A loop glutamate stood out in the site on the target, a TraR/DksA family transcriptional regulator from Pseudomonas: two arginines of the starting antibody Fv formed salt bridges with it, while a tyrosine added a hydrogen bond. All structures and effects on binding were computed, and none was measured.

Target sequence: MTPQQLIDQPDDQYMGPEQTSFFRDLLLSQRRDAIARIETLRGDMAGLEKAADEVDVALNEQERQGLLSGIDRENQNLRDIKLALDAIDSDEYGWCAETGEKIGLPRLLSNPRSLLTVEAKQRRETQARHQRAA

Starting Fv: VH: QVQLVQSGAEVKKPGASVKVSCKASGYFFVLMNFNWVRQAPRQGLEWMGMITPLSGYTRYAQKFKDRVTMTRDTSTSTVYMELSSLRSEDTAVYYCARIVKLSPTRPDGDYWGQGTLVTVSS VL: DIVMTQTPLSLSVTPGQPASISCRSSESLVHKDGGNDLYWYLHKPGQPPQLLIYLASYRASGVPDRFSGSGSGTDFTLKISRVEAEDVGVYYCMQLLQVPLTFGGGTKVEIK

Predicted structure:
Amino acid sequence: MTPQQLIDQPDDQYMGPEQTSFFRDLLLSQRRDAIARIETLRGDMAGLEKAADEVDVALNEQERQGLLSGIDRENQNLRDIKLALDAIDSDEYGWCAETGEKIGLPRLLSNPRSLLTVEAKQRRETQARHQRAA
Amino acid sequence: QVQLVQSGAEVKKPGASVKVSCKASGYFFVLMNFNWVRQAPRQGLEWMGMITPLSGYTRYAQKFKDRVTMTRDTSTSTVYMELSSLRSEDTAVYYCARIVKLSPTRPDGDYWGQGTLVTVSS
Amino acid sequence: DIVMTQTPLSLSVTPGQPASISCRSSESLVHKDGGNDLYWYLHKPGQPPQLLIYLASYRASGVPDRFSGSGSGTDFTLKISRVEAEDVGVYYCMQLLQVPLTFGGGTKVEIK
Repeated sequence: MTPQQLIDQPDDQYMGPEQTSFFRDLLLSQRRDAIARIETLRGDMAGLEKAADEVDVALNEQERQGLLSGIDRENQNLRDIKLALDAIDSDEYGWCAETGEKIGLPRLLSNPRSLLTVEAKQRRETQARHQRAA
Repeated sequence: QVQLVQSGAEVKKPGASVKVSCKASGYFFVLMNFNWVRQAPRQGLEWMGMITPLSGYTRYAQKFKDRVTMTRDTSTSTVYMELSSLRSEDTAVYYCARIVKLSPTRPDGDYWGQGTLVTVSS
Repeated sequence: DIVMTQTPLSLSVTPGQPASISCRSSESLVHKDGGNDLYWYLHKPGQPPQLLIYLASYRASGVPDRFSGSGSGTDFTLKISRVEAEDVGVYYCMQLLQVPLTFGGGTKVEIK
């Protein structure tokens, strides 16, 4: 099934068996890719441990922090993928976890691990910035 | 099978607070939503508010906004509704419920607890 | 807030006869996806409310086919083709289009 065929389905087929199977396969592919990216980042960190001098050590520490940030992002992606797969198993996938509205196929096609509508996600990001600033 | 089990009946004096619990089983708690609905004697159903365990996000009906607090405990799969400054008109049966938009591809998802009678009398 | 008005307030029905309950909303219940966010519940004494109809016209799981819902926009109807003793209780319509969720005032159905 192509993404266009999926979008062309009637609205009363939203998250039926064909659509949930499509997104399960997409999520499993993204999980494999995230695991592979983590392995690459860990390999890059191992390469940094072979640096020889103190100037290289300072530059390696800056690069090491970037690699750790990348690993943190991918681990968050894996947690989000797990929640999305759990949502498929419980017939909740495609519905906003906060508002109950449909997330919508366009958003899910671009980011299949989404558990929130764009609106709800923006509201949470605004709250998080206010809490840190306070 | 999904079950919502609420705490037992309570008798309170005016001015006190009550905290009703709702424990969920047979479903993935983090992805549920929980609504609180009450019914006073000889009255209809009245929505009080909702909480979603994923983030703790809450919405309250304007009538209860200053007196109600809804919280969750993911480790026990339990949500709570606390109503403060109780009055005699708060005497009611309080329900926790999962109320979500349904569709032909998600026709199951409406679940209600057994209800908790709260009686406010001097 | 969306006001939900039910009529009649009560029905006394001979067993086996049809019953019809009307629900009117103060605003259209059509969601931007085209569906009507109108739900019907039956509330029997000593039990929690039980969902009968979702999205105005779909029967919930396990609900007998003698129950049917119809209508769109602001005017909705619940029909019971043949009332049985187990159908006694108070029927409520509810809108799920926007917060706060609001219920109709209820229609009591009794067997005479």

Numbering ran sequentially along each chain, without an antibody scheme. Each candidate was compared with the incumbent, the best design so far.

## Candidate 1

Mutating heavy-chain leucine 54 to glutamine was computed to be strongly unfavorable. This CDR-H2 leucine had rested against target Leu115, and the variant could not be placed reliably. A polar amide was probably a poor substitute in that hydrophobic contact.

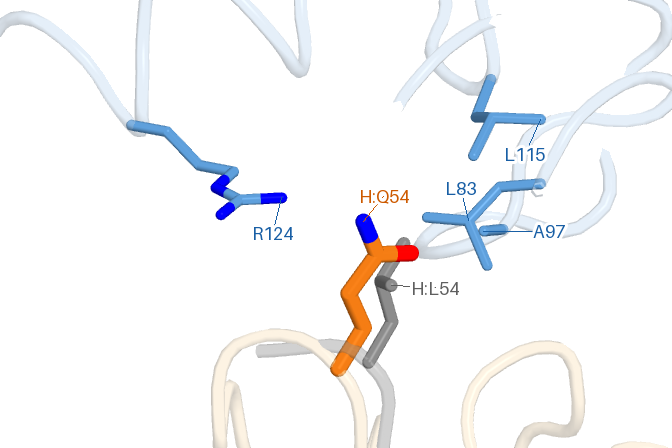
Heavy-chain leucine 54 (gray) to glutamine (orange), overlaid on the earlier pose, with target Leu83, Ala97, Leu115 and Arg124 in blue. Here and below, any dashes link polar atoms that lie close in one sampled model; a bond that most other predictions lack is treated as absent in the text.

## Candidate 2

Heavy-chain tyrosine 57 to leucine, also in CDR-H2, was expected to hurt. Leucine kept contact with target Glu98 but exchanged target Arg123 for Gln127. The broad aromatic ring may have covered these long side chains better.

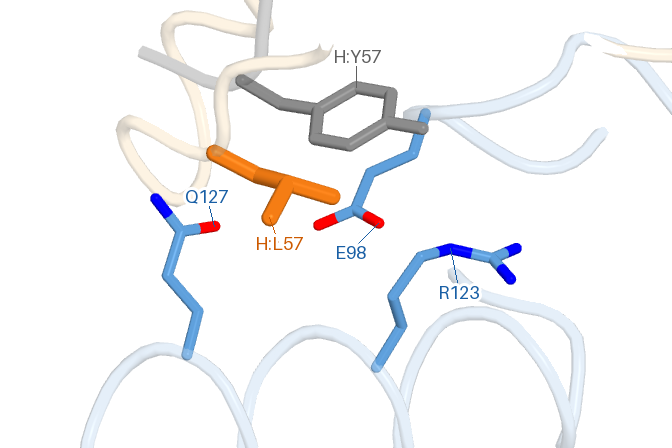
Heavy-chain tyrosine 57 to leucine, with target Glu98, Arg123 and Gln127.

## Candidate 3

Changing heavy-chain threonine 52 to asparagine was expected to hurt badly. The CDR-H2 threonine had lain against target Glu98, and no dependable pose emerged without it. Trading a methyl-bearing side chain for a more polar one possibly spoiled the packing.

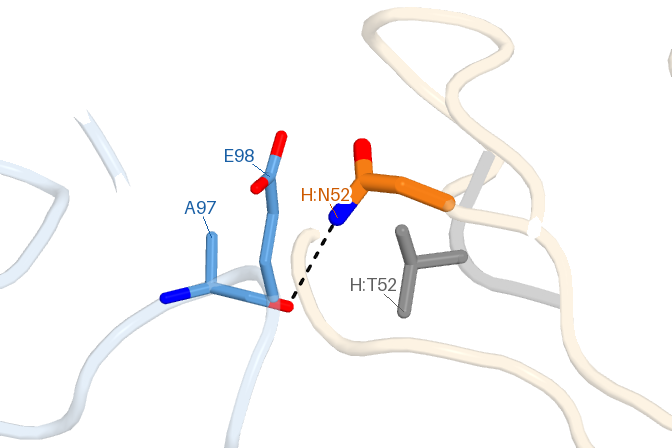
Heavy-chain threonine 52 to asparagine, beside target Ala97 and Glu98.

## Candidate 4

In CDR-H3, heavy-chain arginine 106 to tyrosine was computed to be very unfavorable. Arginine had formed a salt bridge with target Glu92 and leaned on target Trp95. The variant's placement was uncertain, and the lost charge could not be separated from the change in shape.

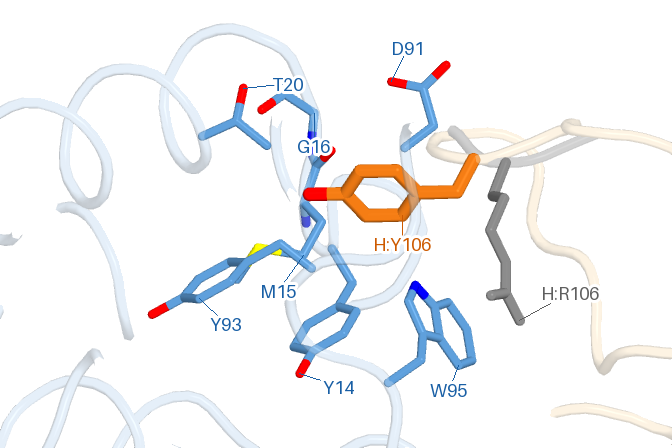
Heavy-chain arginine 106 to tyrosine, overlaid on the earlier pose near target Tyr14, Asp91, Tyr93 and Trp95.

## Candidate 5

Heavy-chain tyrosine 27 to serine was computed to be neutral, so the incumbent stayed. The CDR-H1 tyrosine had hydrogen-bonded to target Glu92 and the Ser90 backbone, whereas serine made no lasting contact. Those bonds apparently contributed little.

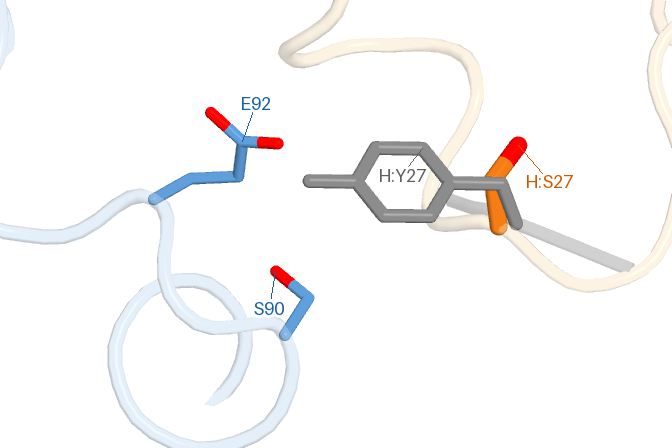
Heavy-chain tyrosine 27 to serine, with target Ser90 and Glu92.

## Candidate 6

The mutation of heavy-chain glycine 109 to lysine was expected to help, and this candidate became the incumbent. Glycine had made no stable contact from CDR-H3. Lysine reached target Asp91, hydrogen-bonded to the target Ser90 backbone and formed a salt bridge with target Glu92. A long, positive side chain plausibly suited this acidic patch.

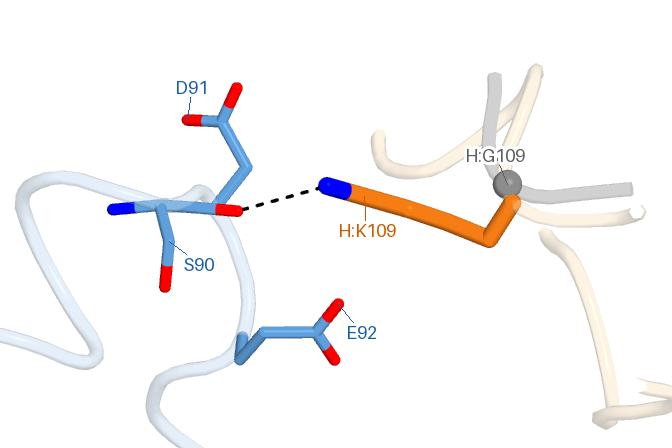
Heavy-chain glycine 109 to lysine, with target Ser90, Asp91 and Glu92.

## Candidate 7

A strongly unfavorable result was computed for heavy-chain arginine 106 to proline. No trustworthy pose replaced the one in which arginine met target Glu92 and Trp95. Proline restricts the backbone and may have distorted CDR-H3.

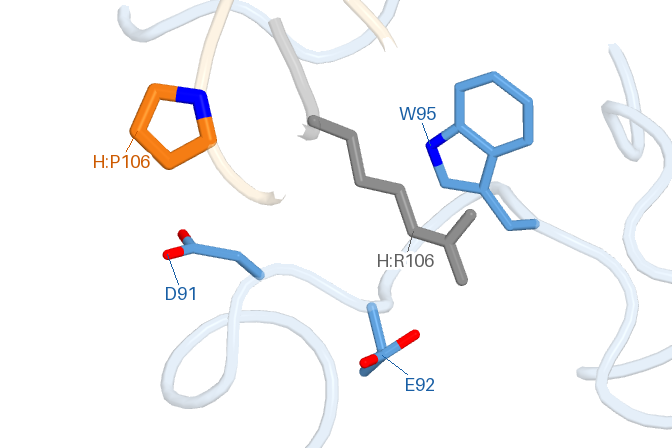
Heavy-chain arginine 106 to proline, overlaid on the earlier pose near target Asp91, Glu92 and Trp95.

## Candidate 8

Heavy-chain lysine 101 to leucine was computed to be unfavorable. The CDR-H3 lysine had lain against target Trp95, but leucine only grazed that ring and target Gly100, Glu101 and Lys102. Light-chain His31 also lost its packing against target Glu101. The shorter, branched side chain seemed to fit less well.

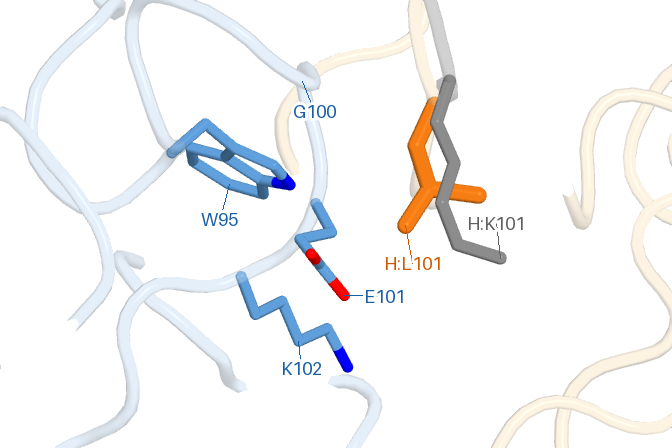
Heavy-chain lysine 101 to leucine, with target Trp95, Gly100, Glu101 and Lys102.

## Candidate 9

Little change was expected from heavy-chain phenylalanine 28 to serine, which was not kept. The CDR-H1 ring had touched target Leu83 and Asp86, and serine held no contact, suggesting that this packing was dispensable.

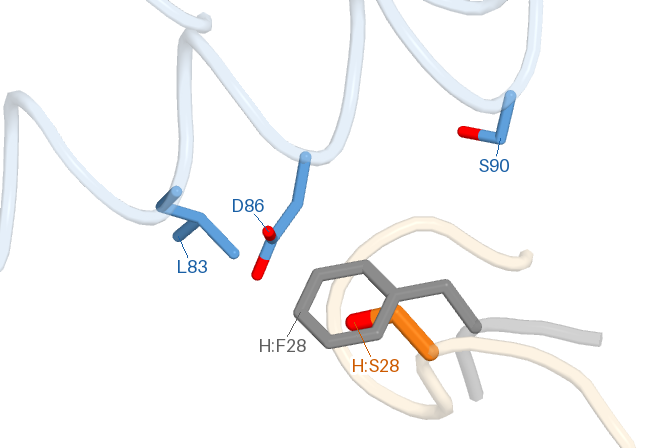
Heavy-chain phenylalanine 28 to serine, near target Leu83, Asp86 and Ser90.

## Candidate 10

Heavy-chain arginine 106 to leucine was expected to hurt severely. With arginine's contacts to target Glu92 and Trp95 removed, the complex could not be modelled with confidence. Hydrophobic bulk appeared unsuitable here, despite the neighboring tryptophan.

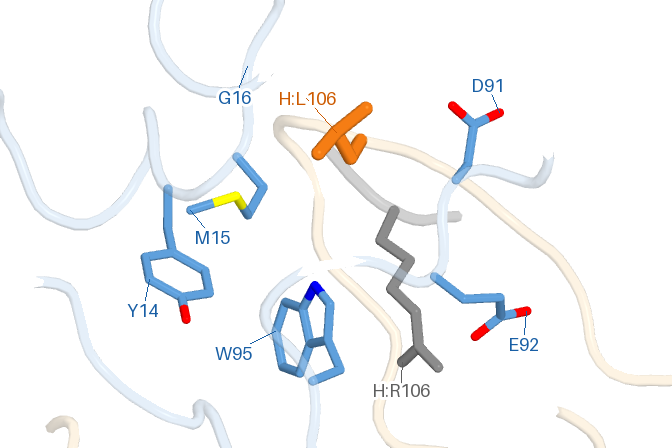
Heavy-chain arginine 106 to leucine, overlaid on the earlier pose near target Tyr14, Glu92 and Trp95.

## Candidate 11

At the base of CDR-H3, heavy-chain arginine 98 to phenylalanine was computed to be unfavorable. A salt bridge with target Glu92 dwindled to a glancing contact, and heavy-chain Lys101 shifted from target Trp95 to Gly100 and Glu101. The missing charge pair was the likely cost.

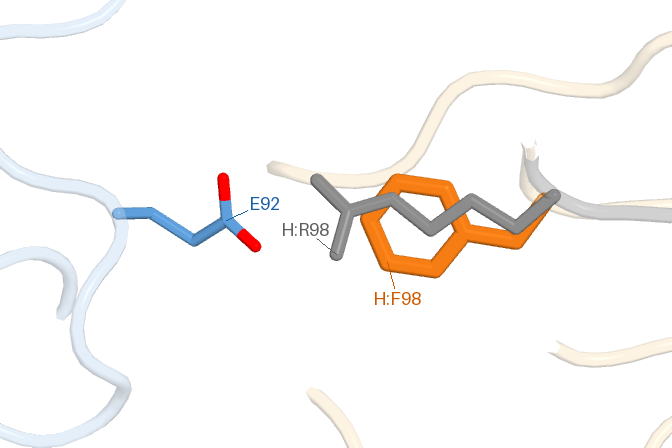
Heavy-chain arginine 98 to phenylalanine, beside target Glu92.

## Candidate 12

Heavy-chain tyrosine 27 to aspartate was expected neither to help nor to hurt, and was set aside. The tyrosine's hydrogen bonds gave way to a negative charge near target Glu92, and heavy-chain Ser55 lost touch with target Arg124. The contacts did not explain why this was tolerated.

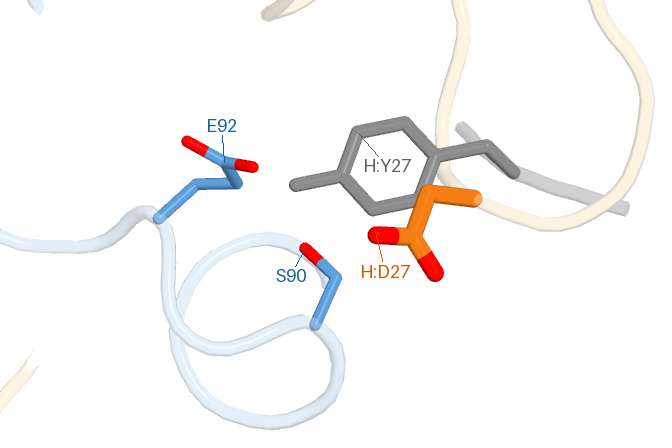
Heavy-chain tyrosine 27 to aspartate, with target Ser90 and Glu92.

## Candidate 13

Mutating heavy-chain threonine 52 to leucine was computed to be favorable and was carried forward. Leucine covered target Ala97 as well as Glu98. Heavy-chain Asn33 gained a hydrogen bond to the target Glu98 backbone, and heavy-chain Tyr57 reached target Arg124 and Gln127. Meanwhile, heavy-chain Ser55 lost its hydrogen bond to target Glu98, and heavy-chain Lys101 and Ser103 left target Trp95. Fuller nonpolar packing probably helped outweigh those losses.

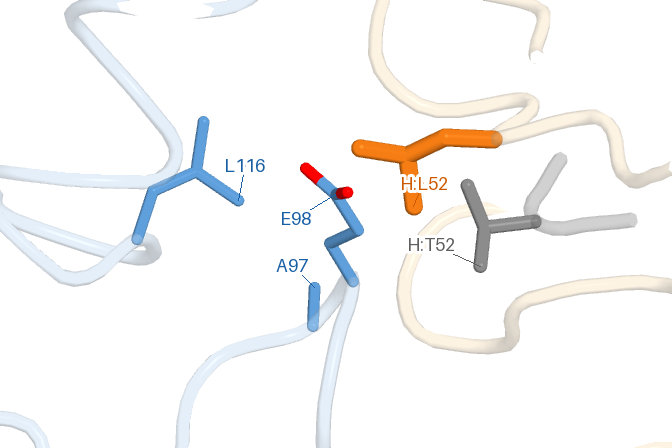
Heavy-chain threonine 52 to leucine, with target Ala97, Glu98 and Leu116.

## Candidate 14

Heavy-chain leucine 52 to lysine was expected to hurt greatly. Where leucine had sat against target Ala97 and Glu98, lysine yielded no reliable pose. As with asparagine, the position seemed to reject a strongly polar group, even one opposite in charge to the nearby glutamate.

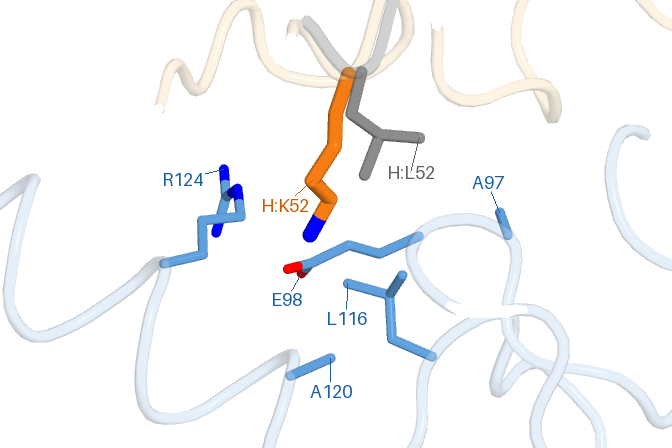
Heavy-chain leucine 52 to lysine, overlaid on the earlier pose near target Ala97, Glu98, Leu116 and Arg124.

## Candidate 15

No real difference was computed for heavy-chain tyrosine 27 to arginine, and tyrosine stayed. Arginine found no steady partner to replace the bonds to target Ser90 and Glu92. Heavy-chain Phe28 picked up target Ser90 and heavy-chain Leu54 picked up target Leu116, without evident net benefit.

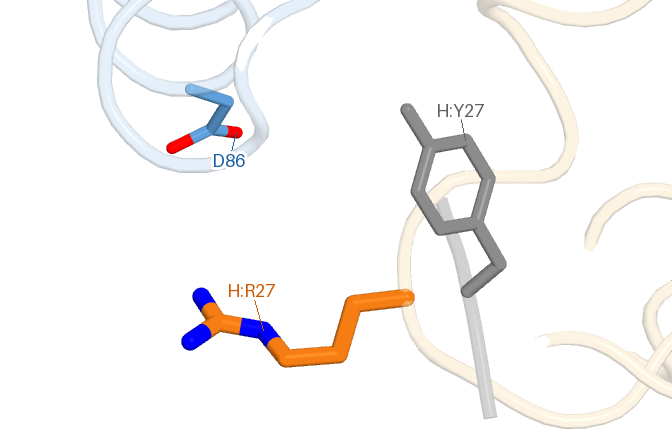
Heavy-chain tyrosine 27 to arginine, with the earlier binder overlaid on the new pose near target Asp86.

## Candidate 16

In CDR-H2, heavy-chain serine 55 to aspartate was expected to help and joined the incumbent. Serine had simply rested against target Arg124, whereas aspartate kept that contact and added a salt bridge. The charge pair presumably more than repaid a lost hydrogen bond between the heavy-chain Thr58 backbone and target Gln127.

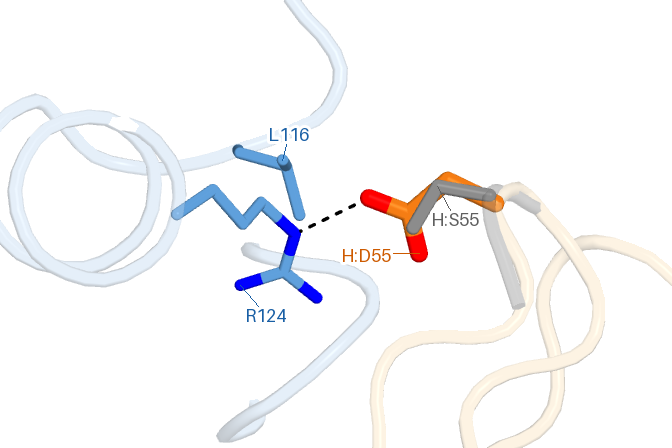
Heavy-chain serine 55 to aspartate, with target Leu116 and Arg124.

## Candidate 17

Heavy-chain arginine 106 to serine was computed to be about neutral and was not adopted. Serine gave up the salt bridge with target Glu92 but still touched target Trp95, and the heavy-chain Thr58 backbone regained its bond to target Gln127. The earlier penalties here may therefore have reflected shape or hydrophobicity more than lost charge, although the incumbent had also changed since then.

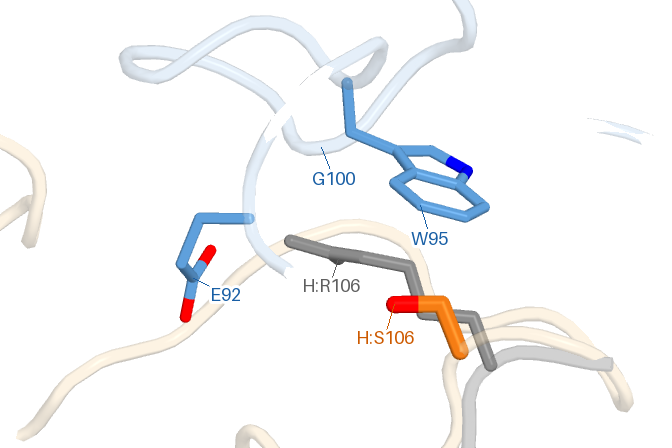
Heavy-chain arginine 106 to serine, with target Glu92, Trp95 and Gly100.

## The resulting design

The best design carried three heavy-chain mutations: glycine 109 to lysine, threonine 52 to leucine and serine 55 to aspartate. It was computed to be far more favorable than the start, with a confidently predicted interface.

Final Fv: VH: QVQLVQSGAEVKKPGASVKVSCKASGYFFVLMNFNWVRQAPRQGLEWMGMILPLDGYTRYAQKFKDRVTMTRDTSTSTVYMELSSLRSEDTAVYYCARIVKLSPTRPDKDYWGQGTLVTVSS VL: DIVMTQTPLSLSVTPGQPASISCRSSESLVHKDGGNDLYWYLHKPGQPPQLLIYLASYRASGVPDRFSGSGSGTDFTLKISRVEAEDVGVYYCMQLLQVPLTFGGGTKVEIK

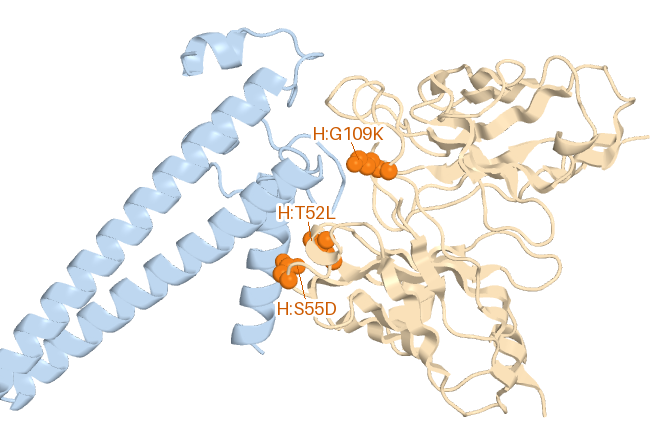
The whole final complex, with the target pale blue, the binder pale orange and the mutated side chains as orange spheres.

The predictions favored an interface carried by CDR-H2 and CDR-H3. Around target Glu92, they preferred long, positive side chains, namely heavy-chain Arg98 and Lys109. Against target Ala97, Glu98 and Leu115, they preferred nonpolar heavy-chain Leu52 and Leu54. Along the target helix bearing Arg123 and Arg124, they favored acidic heavy-chain Asp55 and aromatic Tyr57, and at heavy-chain position 101, lysine over leucine.

They argued against strongly polar side chains at heavy-chain positions 52 and 54, and against tyrosine, leucine or proline at heavy-chain position 106, where arginine or, in the final background, a small serine served. Heavy-chain positions 27 and 28 tolerated every replacement tried, so touching the target did not by itself make a residue important to predicted binding.